Side-chain substitutions in a nanobody directed at a fungal DRBM domain

The starting design is a nanobody (VHH) of 114 residues that lies with its CDR2 and the neighbouring framework against a helix, a strand and the C-terminal loop of its target. The target is a DRBM domain-containing protein from Auriculariales, of which the sequence here may be a single domain. All structures and binding effects described are computed, not observed.

Target sequence: MSALDHWVMTLNNYFQTPGRRSTNELQWTETLAGATWTATVEVERVGSFRGTGASRKAAREMAAQAAYTWLTTDRRPA

Starting design: QVQLVETGGGLVQPGGSLRLSCTASGFNFSNYYRTWYRQAPGKQRELVAVIFGDGLNTNYTDSVRGRFTISRDNTKNMVYLQMNSLKPEDTAVYYCNVEGRNSWGQGTQVTVSS

Backbone model:
Amino acid sequence: MSALDHWVMTLNNYFQTPGRRSTNELQWTETLAGATWTATVEVERVGSFRGTGASRKAAREMAAQAAYTWLTTDRRPA
Amino acid sequence: QVQLVETGGGLVQPGGSLRLSCTASGFNFSNYYRTWYRQAPGKQRELVAVIFGDGLNTNYTDSVRGRFTISRDNTKNMVYLQMNSLKPEDTAVYYCNVEGRNSWGQGTQVTVSS
């Protein structure tokens, strides 16, 4: 578990950083099945990332963490 | 210190399949995301696939999406890359990694040639 539990905010800030592609690159959907929320964030031209949890917030945090990690992983490490 | 060993590479014809394995030792990586990279002759090492510790999330570079599948077995501290419908442009040395750490194994050579 990360000491920083604001992954949705972190992801949003990434797309608000000057020089990023603007506007509406993130599309969220959330579903509830039984007691489990599933959140999916689609990142335009990148892919979809899912999270699950007992709450909508927890599910969104998990999905955002995966998306942010993918976006910030070094594509071409030395 | 992390020790990474990649296996499973080989020579295969276009359209063939290979399954790569990554053994990681020295640490339990169940909560870490794991990656495969590849490096073709004369090119920079490039990200191929990622699998997250949650077991739900994977992602792939566009050129392999739909053909490659990354998976993990946390009980064995193993990561796999199932490569199907292989093409000559997939020819490279494949490396696994843990959360982008600057620690690399020797890699495993994949050669796709008719």
């Amino acid at each position: 578990m990360s000491a920083l539990d604001h992954w949705v905010m972190t992801l949003n800030n990434y797309f608000q950083t000057p020089g990023r592609r603007s506007t509406n690159e993130l599309q969220w959907t959330e579903t509830l099945a039984g007691a489990t929320w599933t959140a999916t964030v689609e990142v335009e031209r990148v892919g979809s990332f899912r999270g699950t949890g007992a709450s909508r917030k927890a599910a969104r945090e998990m999905a955002a963490q995966a998306a942010y990690t993918w976006l910030t992983t070094d594509r071409r490490p030395a | 210190q992390v020790q990474l060993v990649e296996t499973g590479g080989g020579l295969v014809q276009p359209g063939g399949s290979l399954r790569l394995s990554c053994t990681a030792s020295g640490f339990n990586f169940s909560n870490y995301y794991r990656t495969w990279y590849r490096q073709a002759p004369g090119k920079q090492r490039e990200l191929v696939a990622v699998i997250f510790g949650d077991g739900l999330n994977t992602n792939y570079t566009d050129s392999v999406r739909g053909r490659f599948t990354i998976s993990r077995d946390n009980t064995k501290n193993m990561v796999y890359l199932q490569m199907n419908s292989l093409k000559p442009e997939d020819t490279a040395v494949y490396y696994c990694n843990v959360e982008g750490r600057n620690s690399w194994g020797q890699g495993t050579q994949v050669t796709v040639s008719s």

Numbering is sequential along each chain and follows no antibody scheme. On the target helix, binder Val50 rests against Trp70, Phe52 against Ala66 and Thr69, Tyr33 against Thr69, and Asp54 against Met62. Binder Leu56, Asn57, Asn59 and Arg65 line the target from Val46 to Gly51, while framework residues Tyr37, Gln44, Leu47 and Trp104 hold its loop from Thr73 to Pro77. Each variant is made from the running best, initially this design.

The first variant, F52N, replaces the ring that lies against target Ala66 and Thr69. Carrying F52N, the binder is predicted to be impaired in binding relative to the running best. No reliable placement on the target emerges, so new contacts cannot be assigned. A small polar amide probably covers this part of the helix less well than a phenyl ring.

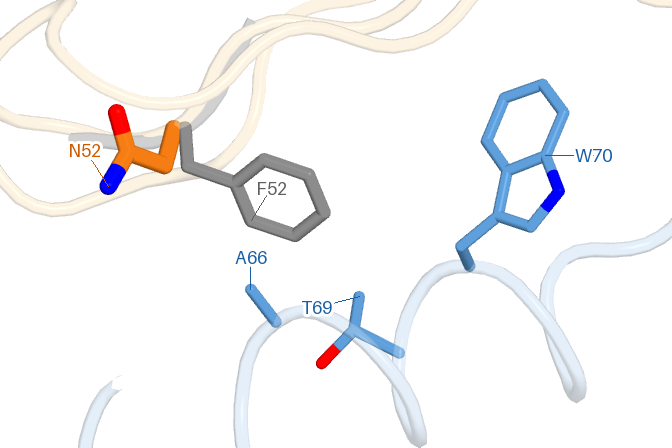
F52N laid onto the earlier pose, with the old side chain in gray, the new one in orange and target Ala66, Thr69 and Trp70 in blue. The close-ups each come from a single predicted structure, whose polar contacts are dashed; the text goes by what most predictions agree on, which may be fewer bonds.

The next variant combines F52E, at the same helix contact, with N57L. Binder Asn57 touches target Phe49, Arg50 and Ala66 and hydrogen-bonds to the Arg50 backbone. Of the running best and this variant, the better predicted binder is the running best. The variant's position is uncertain. Glutamate brings charge to a largely nonpolar contact and leucine cannot make the side-chain hydrogen bond, so either could be responsible.

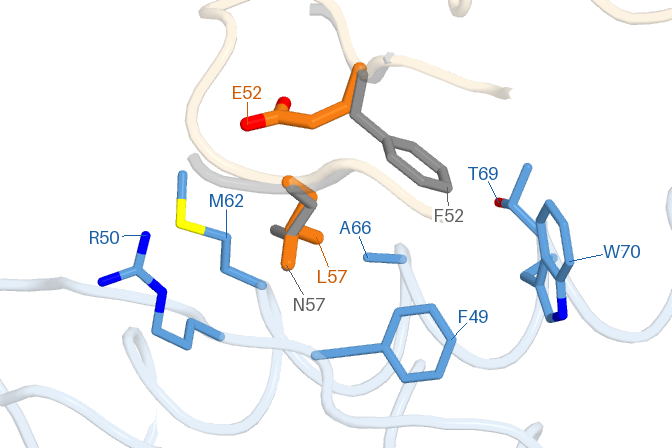
F52E and N57L laid onto the earlier pose, near target Phe49, Arg50, Ala66 and Thr69.

L56F enlarges a binder leucine that lies against target Arg50 and Gly51 and bonds to Arg50 through its own backbone. The resulting nanobody is expected to be a looser binder than the running best. It cannot be placed with confidence, which leaves the cause open, although the rigid ring may be hard to accommodate in these surroundings.

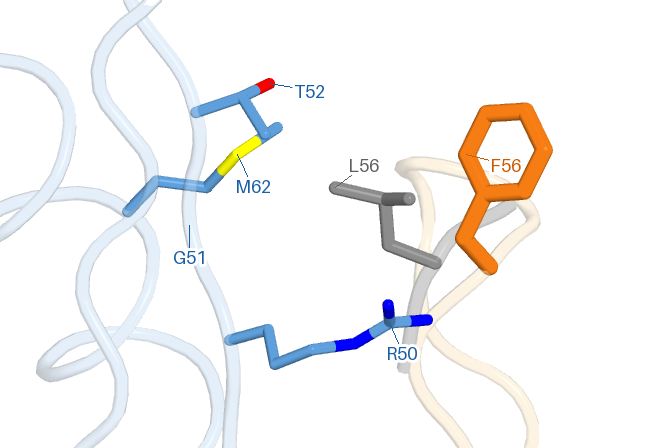
L56F laid onto the earlier pose, near target Arg50, Gly51, Thr52 and Met62.

F52M and N59F together alter the ring on target Ala66 and Thr69 and the asparagine that meets target Phe49 and Trp70. This variant is modelled as a weaker binder than the running best, and its contacts are too uncertain to read. Flexible methionine may replace a flat ring poorly, or the new phenylalanine may crowd the two target aromatics.

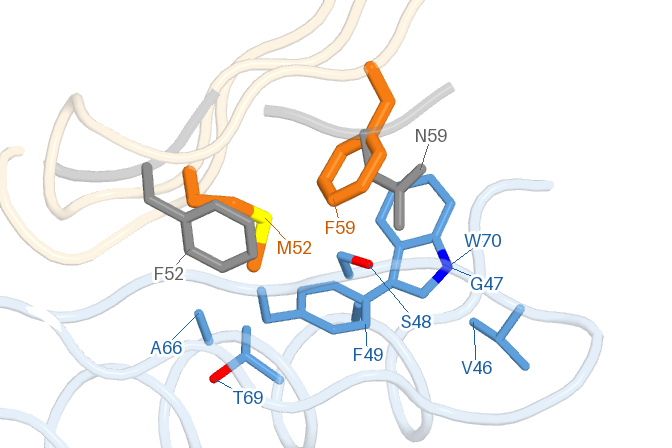
F52M and N59F, with target residues including Val46, Phe49, Ala66, Thr69 and Trp70.

L56V and N57S shorten adjacent binder residues that between them touch target Phe49, Arg50, Gly51 and Ala66. In the prediction, the pair appears to impair binding. No dependable arrangement is found. Both side chains offer less packing surface, and serine may not reach the Arg50 backbone, but their effects cannot be separated.

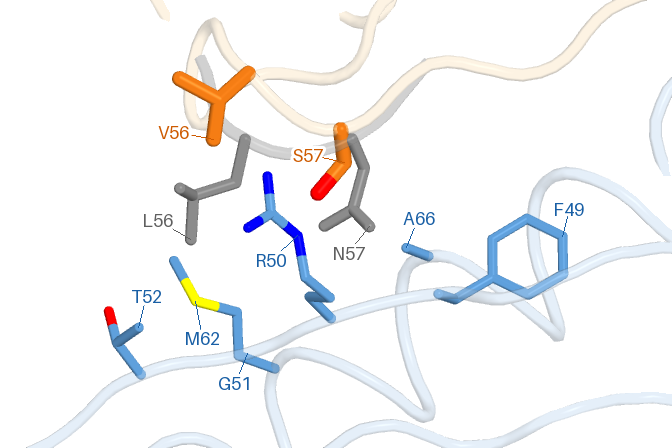
L56V and N57S laid onto the earlier pose, near target Phe49, Arg50, Gly51 and Ala66.

N31D in CDR1 and G100S in CDR3 change residues with no consistent target contact. Predicted binding after these substitutions is about unchanged, and neither is retained. Asp31 stays out of contact, Ser100 only grazes target Thr73 and Asp74, and the backbone hydrogen bond from binder Leu56 to target Arg50 is lost. These differences may be unimportant or may cancel.

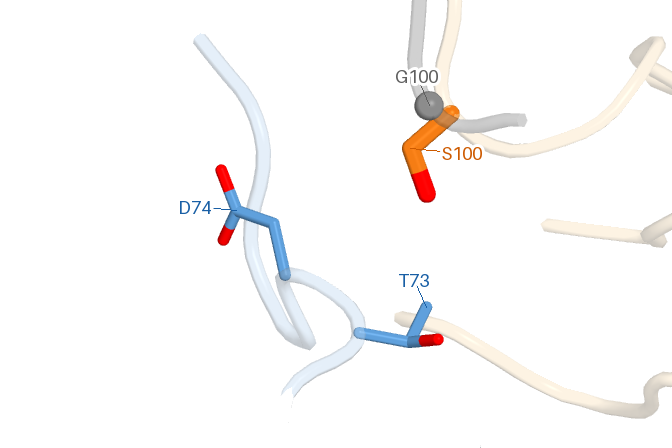
G100S beside target Thr73 and Asp74.

V50I adds one carbon to the binder side chain resting on target Trp70. With this substitution, the binder is improved in computed binding, and it becomes the running best. Ile50 still meets Trp70, and binder Asn59 gains a hydrogen bond to the backbone of target Val46. The longer aliphatic group probably fills the space beside the indole more completely, which may also settle CDR2 against the strand.

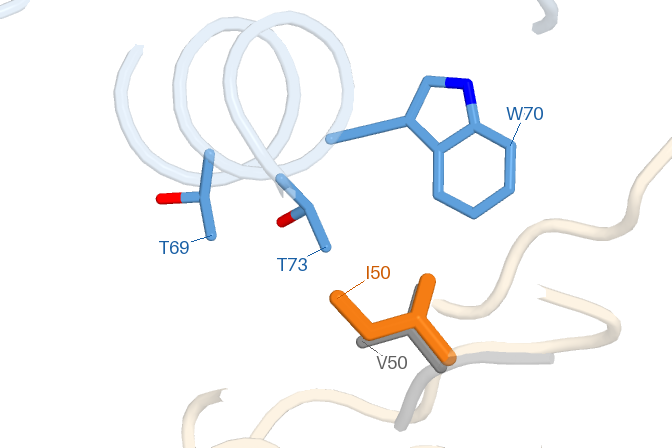
V50I beside target Thr69, Trp70 and Thr73.

The following variant restores valine against target Trp70 through I50V and adds G53A at a position lacking steady contact. Between this variant and the running best, the prediction favours the running best. The variant has no well-defined binding mode. Giving up isoleucine plausibly contributes, given the preceding comparison, while the share due to alanine is unknown.

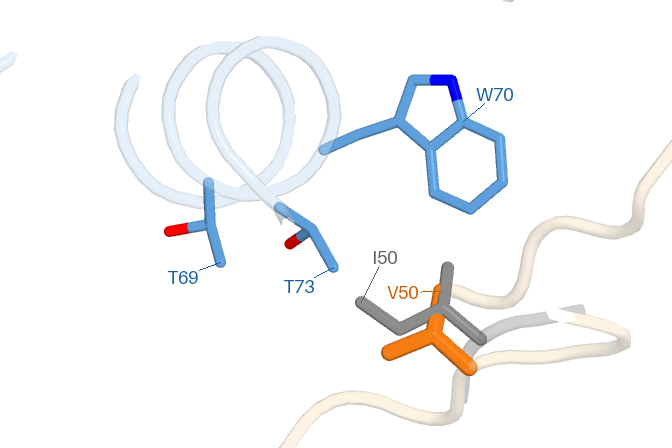
I50V beside target Thr69, Trp70 and Thr73.

G53D places an acidic side chain on that same non-contacting glycine, with Ile50 in place. The result is a tighter predicted binder than the running best, and Asp53 is carried forward. It makes no steady target contact either, so contacts do not explain the gain. An effect on the CDR2 turn or on longer-range electrostatics is possible.

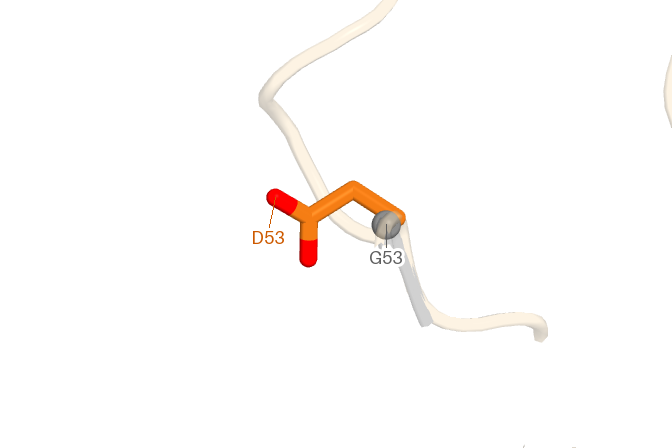
G53D, with no target residue close enough to be drawn.

L56F is now made alongside Ile50 and Asp53, where the leucine touches target Gly51 and forms its backbone hydrogen bond to Arg50. The variant is computed to be a weaker binder than the running best. Phe56 lies against target Arg50 and Met62, without the hydrogen bond or the Gly51 contact. Here the new packing apparently fails to repay what is lost.

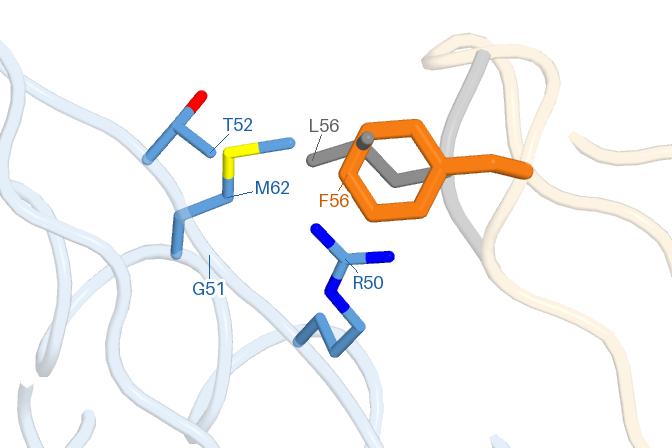
L56F among target Arg50, Gly51, Thr52 and Met62.

I50E exchanges the binder's aliphatic contact with target Trp70 for a carboxylate. It appears to impair modelled binding severely, and no trustworthy placement remains. The likely cost is that of stripping water from a charged group to bury it against an aromatic surface.

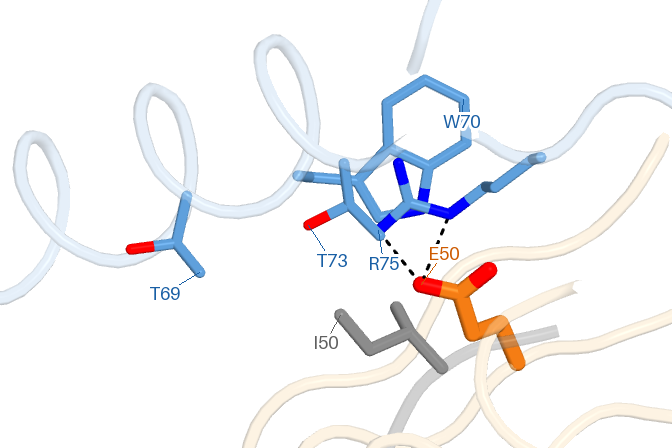
I50E with target Thr69, Trp70, Thr73 and Arg75.

L56Y puts a phenol in place of the leucine that touches target Gly51 and bonds through its backbone to Arg50. Predicted binding after L56Y is greatly reduced from that of the running best. Tyr56 leans on target Arg50 and hydrogen-bonds to Thr52, but the backbone bond is gone. Accommodating the hydroxyl may pull this segment out of position, although the contacts do not account for so large a loss.

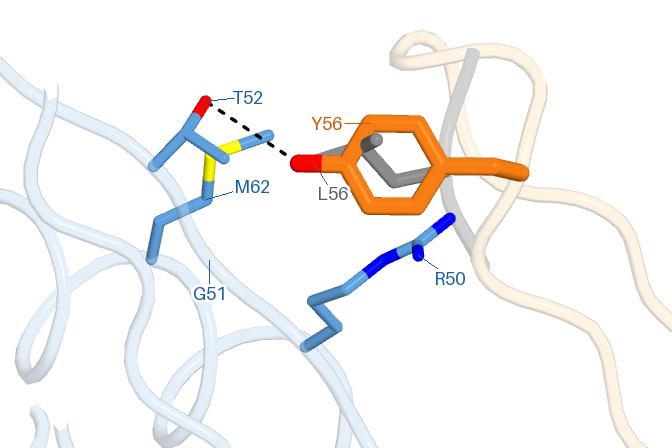
L56Y among target Arg50, Gly51, Thr52 and Met62.

D54E lengthens a binder aspartate that, in the running best, only brushes target Met62. Carrying D54E, the binder is predicted to bind better, and it becomes the running best. Glu54 packs against Met62, and binder Tyr32 now meets target Gln65 and Thr69 and hydrogen-bonds to the Ala66 backbone. Since charge is conserved, the benefit probably comes from added reach and the accompanying engagement of CDR1 with the helix.

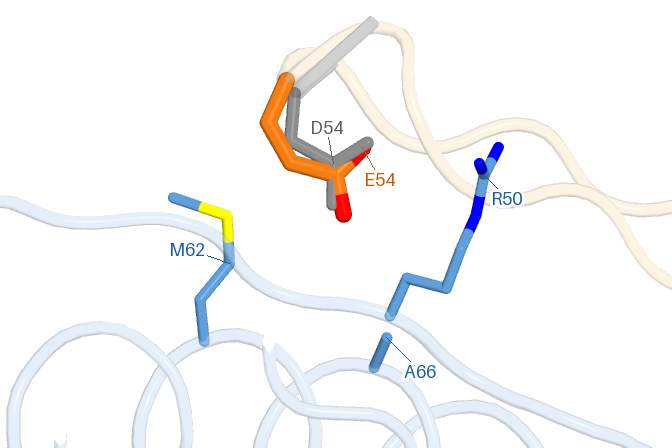
D54E with target Arg50, Met62 and Ala66.

N31D and L56F are next combined on the design bearing Ile50, Asp53 and Glu54. Binder Asn31 has no stable contact, and Leu56 now lies on target Gly51 and Thr52 without its backbone hydrogen bond. Of the two designs, the better predicted binder is the variant, and both substitutions are kept. Asp31 remains out of contact, while Phe56 rests on target Arg50 and Met62. The ring may be more acceptable with Glu54 nearby and no hydrogen bond left to lose, or Asp31 may act indirectly. Neither is tested alone in this background, so neither can take the credit.

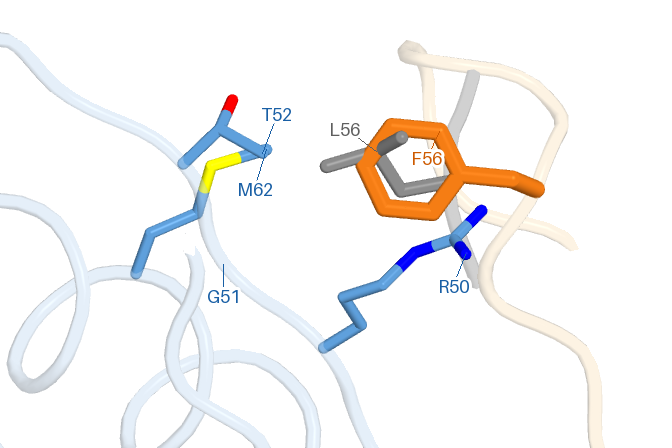
L56F with target Arg50, Gly51, Thr52 and Met62.

F56G removes the binder side chain that spans target Arg50 and Met62. The resulting nanobody is expected to be a far looser binder than the running best. Gly56 makes no lasting contact, and the binder sits differently on the target. Lost packing and a more flexible backbone could both unsettle CDR2.

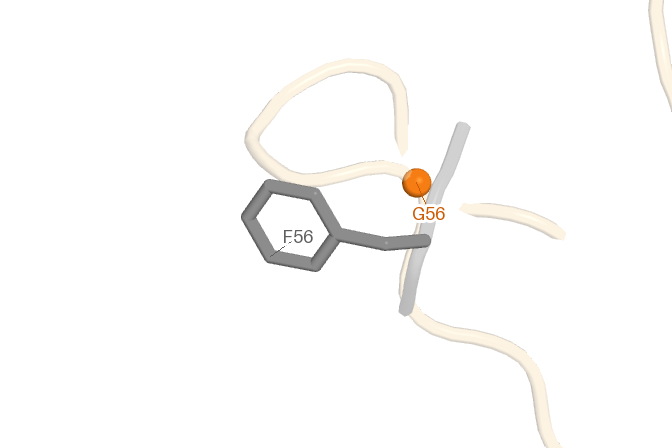
F56G, with the old binder laid onto the new pose and no target residue close enough to be drawn.

I50Y and N57V change the isoleucine on target Trp70 and the asparagine that touches target Phe49, Arg50 and Ala66 and bonds to the Arg50 backbone. This variant is predicted to be a much weaker binder than the running best, and its orientation is unresolved. Tyrosine may be too bulky beside Trp70, and valine has no hydrogen-bonding side chain, but the loss cannot be apportioned.

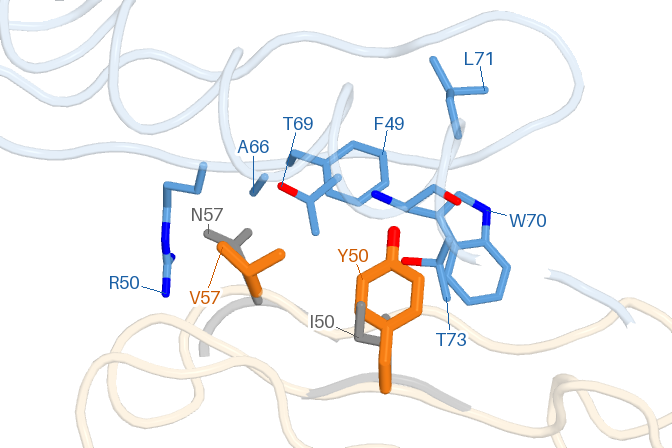
I50Y and N57V laid onto the earlier pose, near target Phe49, Arg50, Ala66 and Trp70.

The best design overall carries N31D, V50I, G53D, D54E and L56F. Its predicted binding is far better than that of the starting design, and its interface is modelled with confidence.

Final design: QVQLVETGGGLVQPGGSLRLSCTASGFNFSDYYRTWYRQAPGKQRELVAIIFDEGFNTNYTDSVRGRFTISRDNTKNMVYLQMNSLKPEDTAVYYCNVEGRNSWGQGTQVTVSS

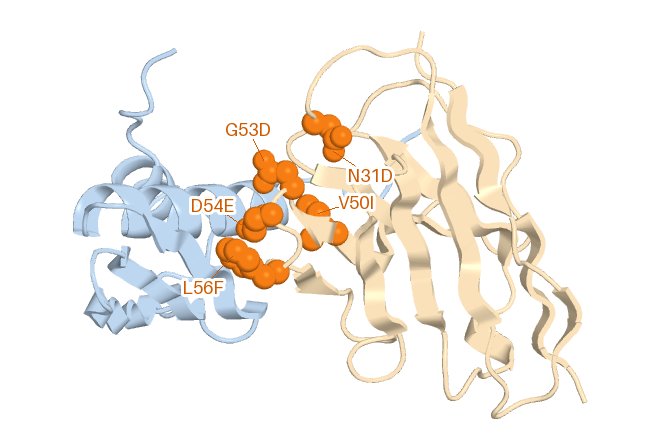
The whole final complex, with the target in pale blue, the binder in pale orange and the side chains that differ from the start as orange spheres.

The predictions favour a binder whose CDR2 fits closely across the target's helix and strand. On the helix, they favour isoleucine at binder position 50 against Trp70, phenylalanine at 52 over Ala66 and Thr69, and glutamate at 54 reaching Met62, supported by binder Tyr32 and Tyr33. Along the strand, they favour keeping binder Asn57 and Asn59, which bond to the backbones of target Arg50 and Val46, although both are replaced only in double substitutions. Binder Asp53 helps without a direct contact. The framework contacts of Tyr37, Gln44, Leu47, Arg65 and Trp104 are present at both start and finish but are never varied.

Binder position 56 depends on context: phenylalanine against target Arg50 and Met62 is favoured only in the design that also has Glu54 and Asp31, and leucine is preferred in the earlier backgrounds. The predictions argue most strongly against glutamate at binder position 50, tyrosine or glycine at 56, and the pairing of Tyr50 with Val57, and they disfavour every variant tried that gives up Phe52.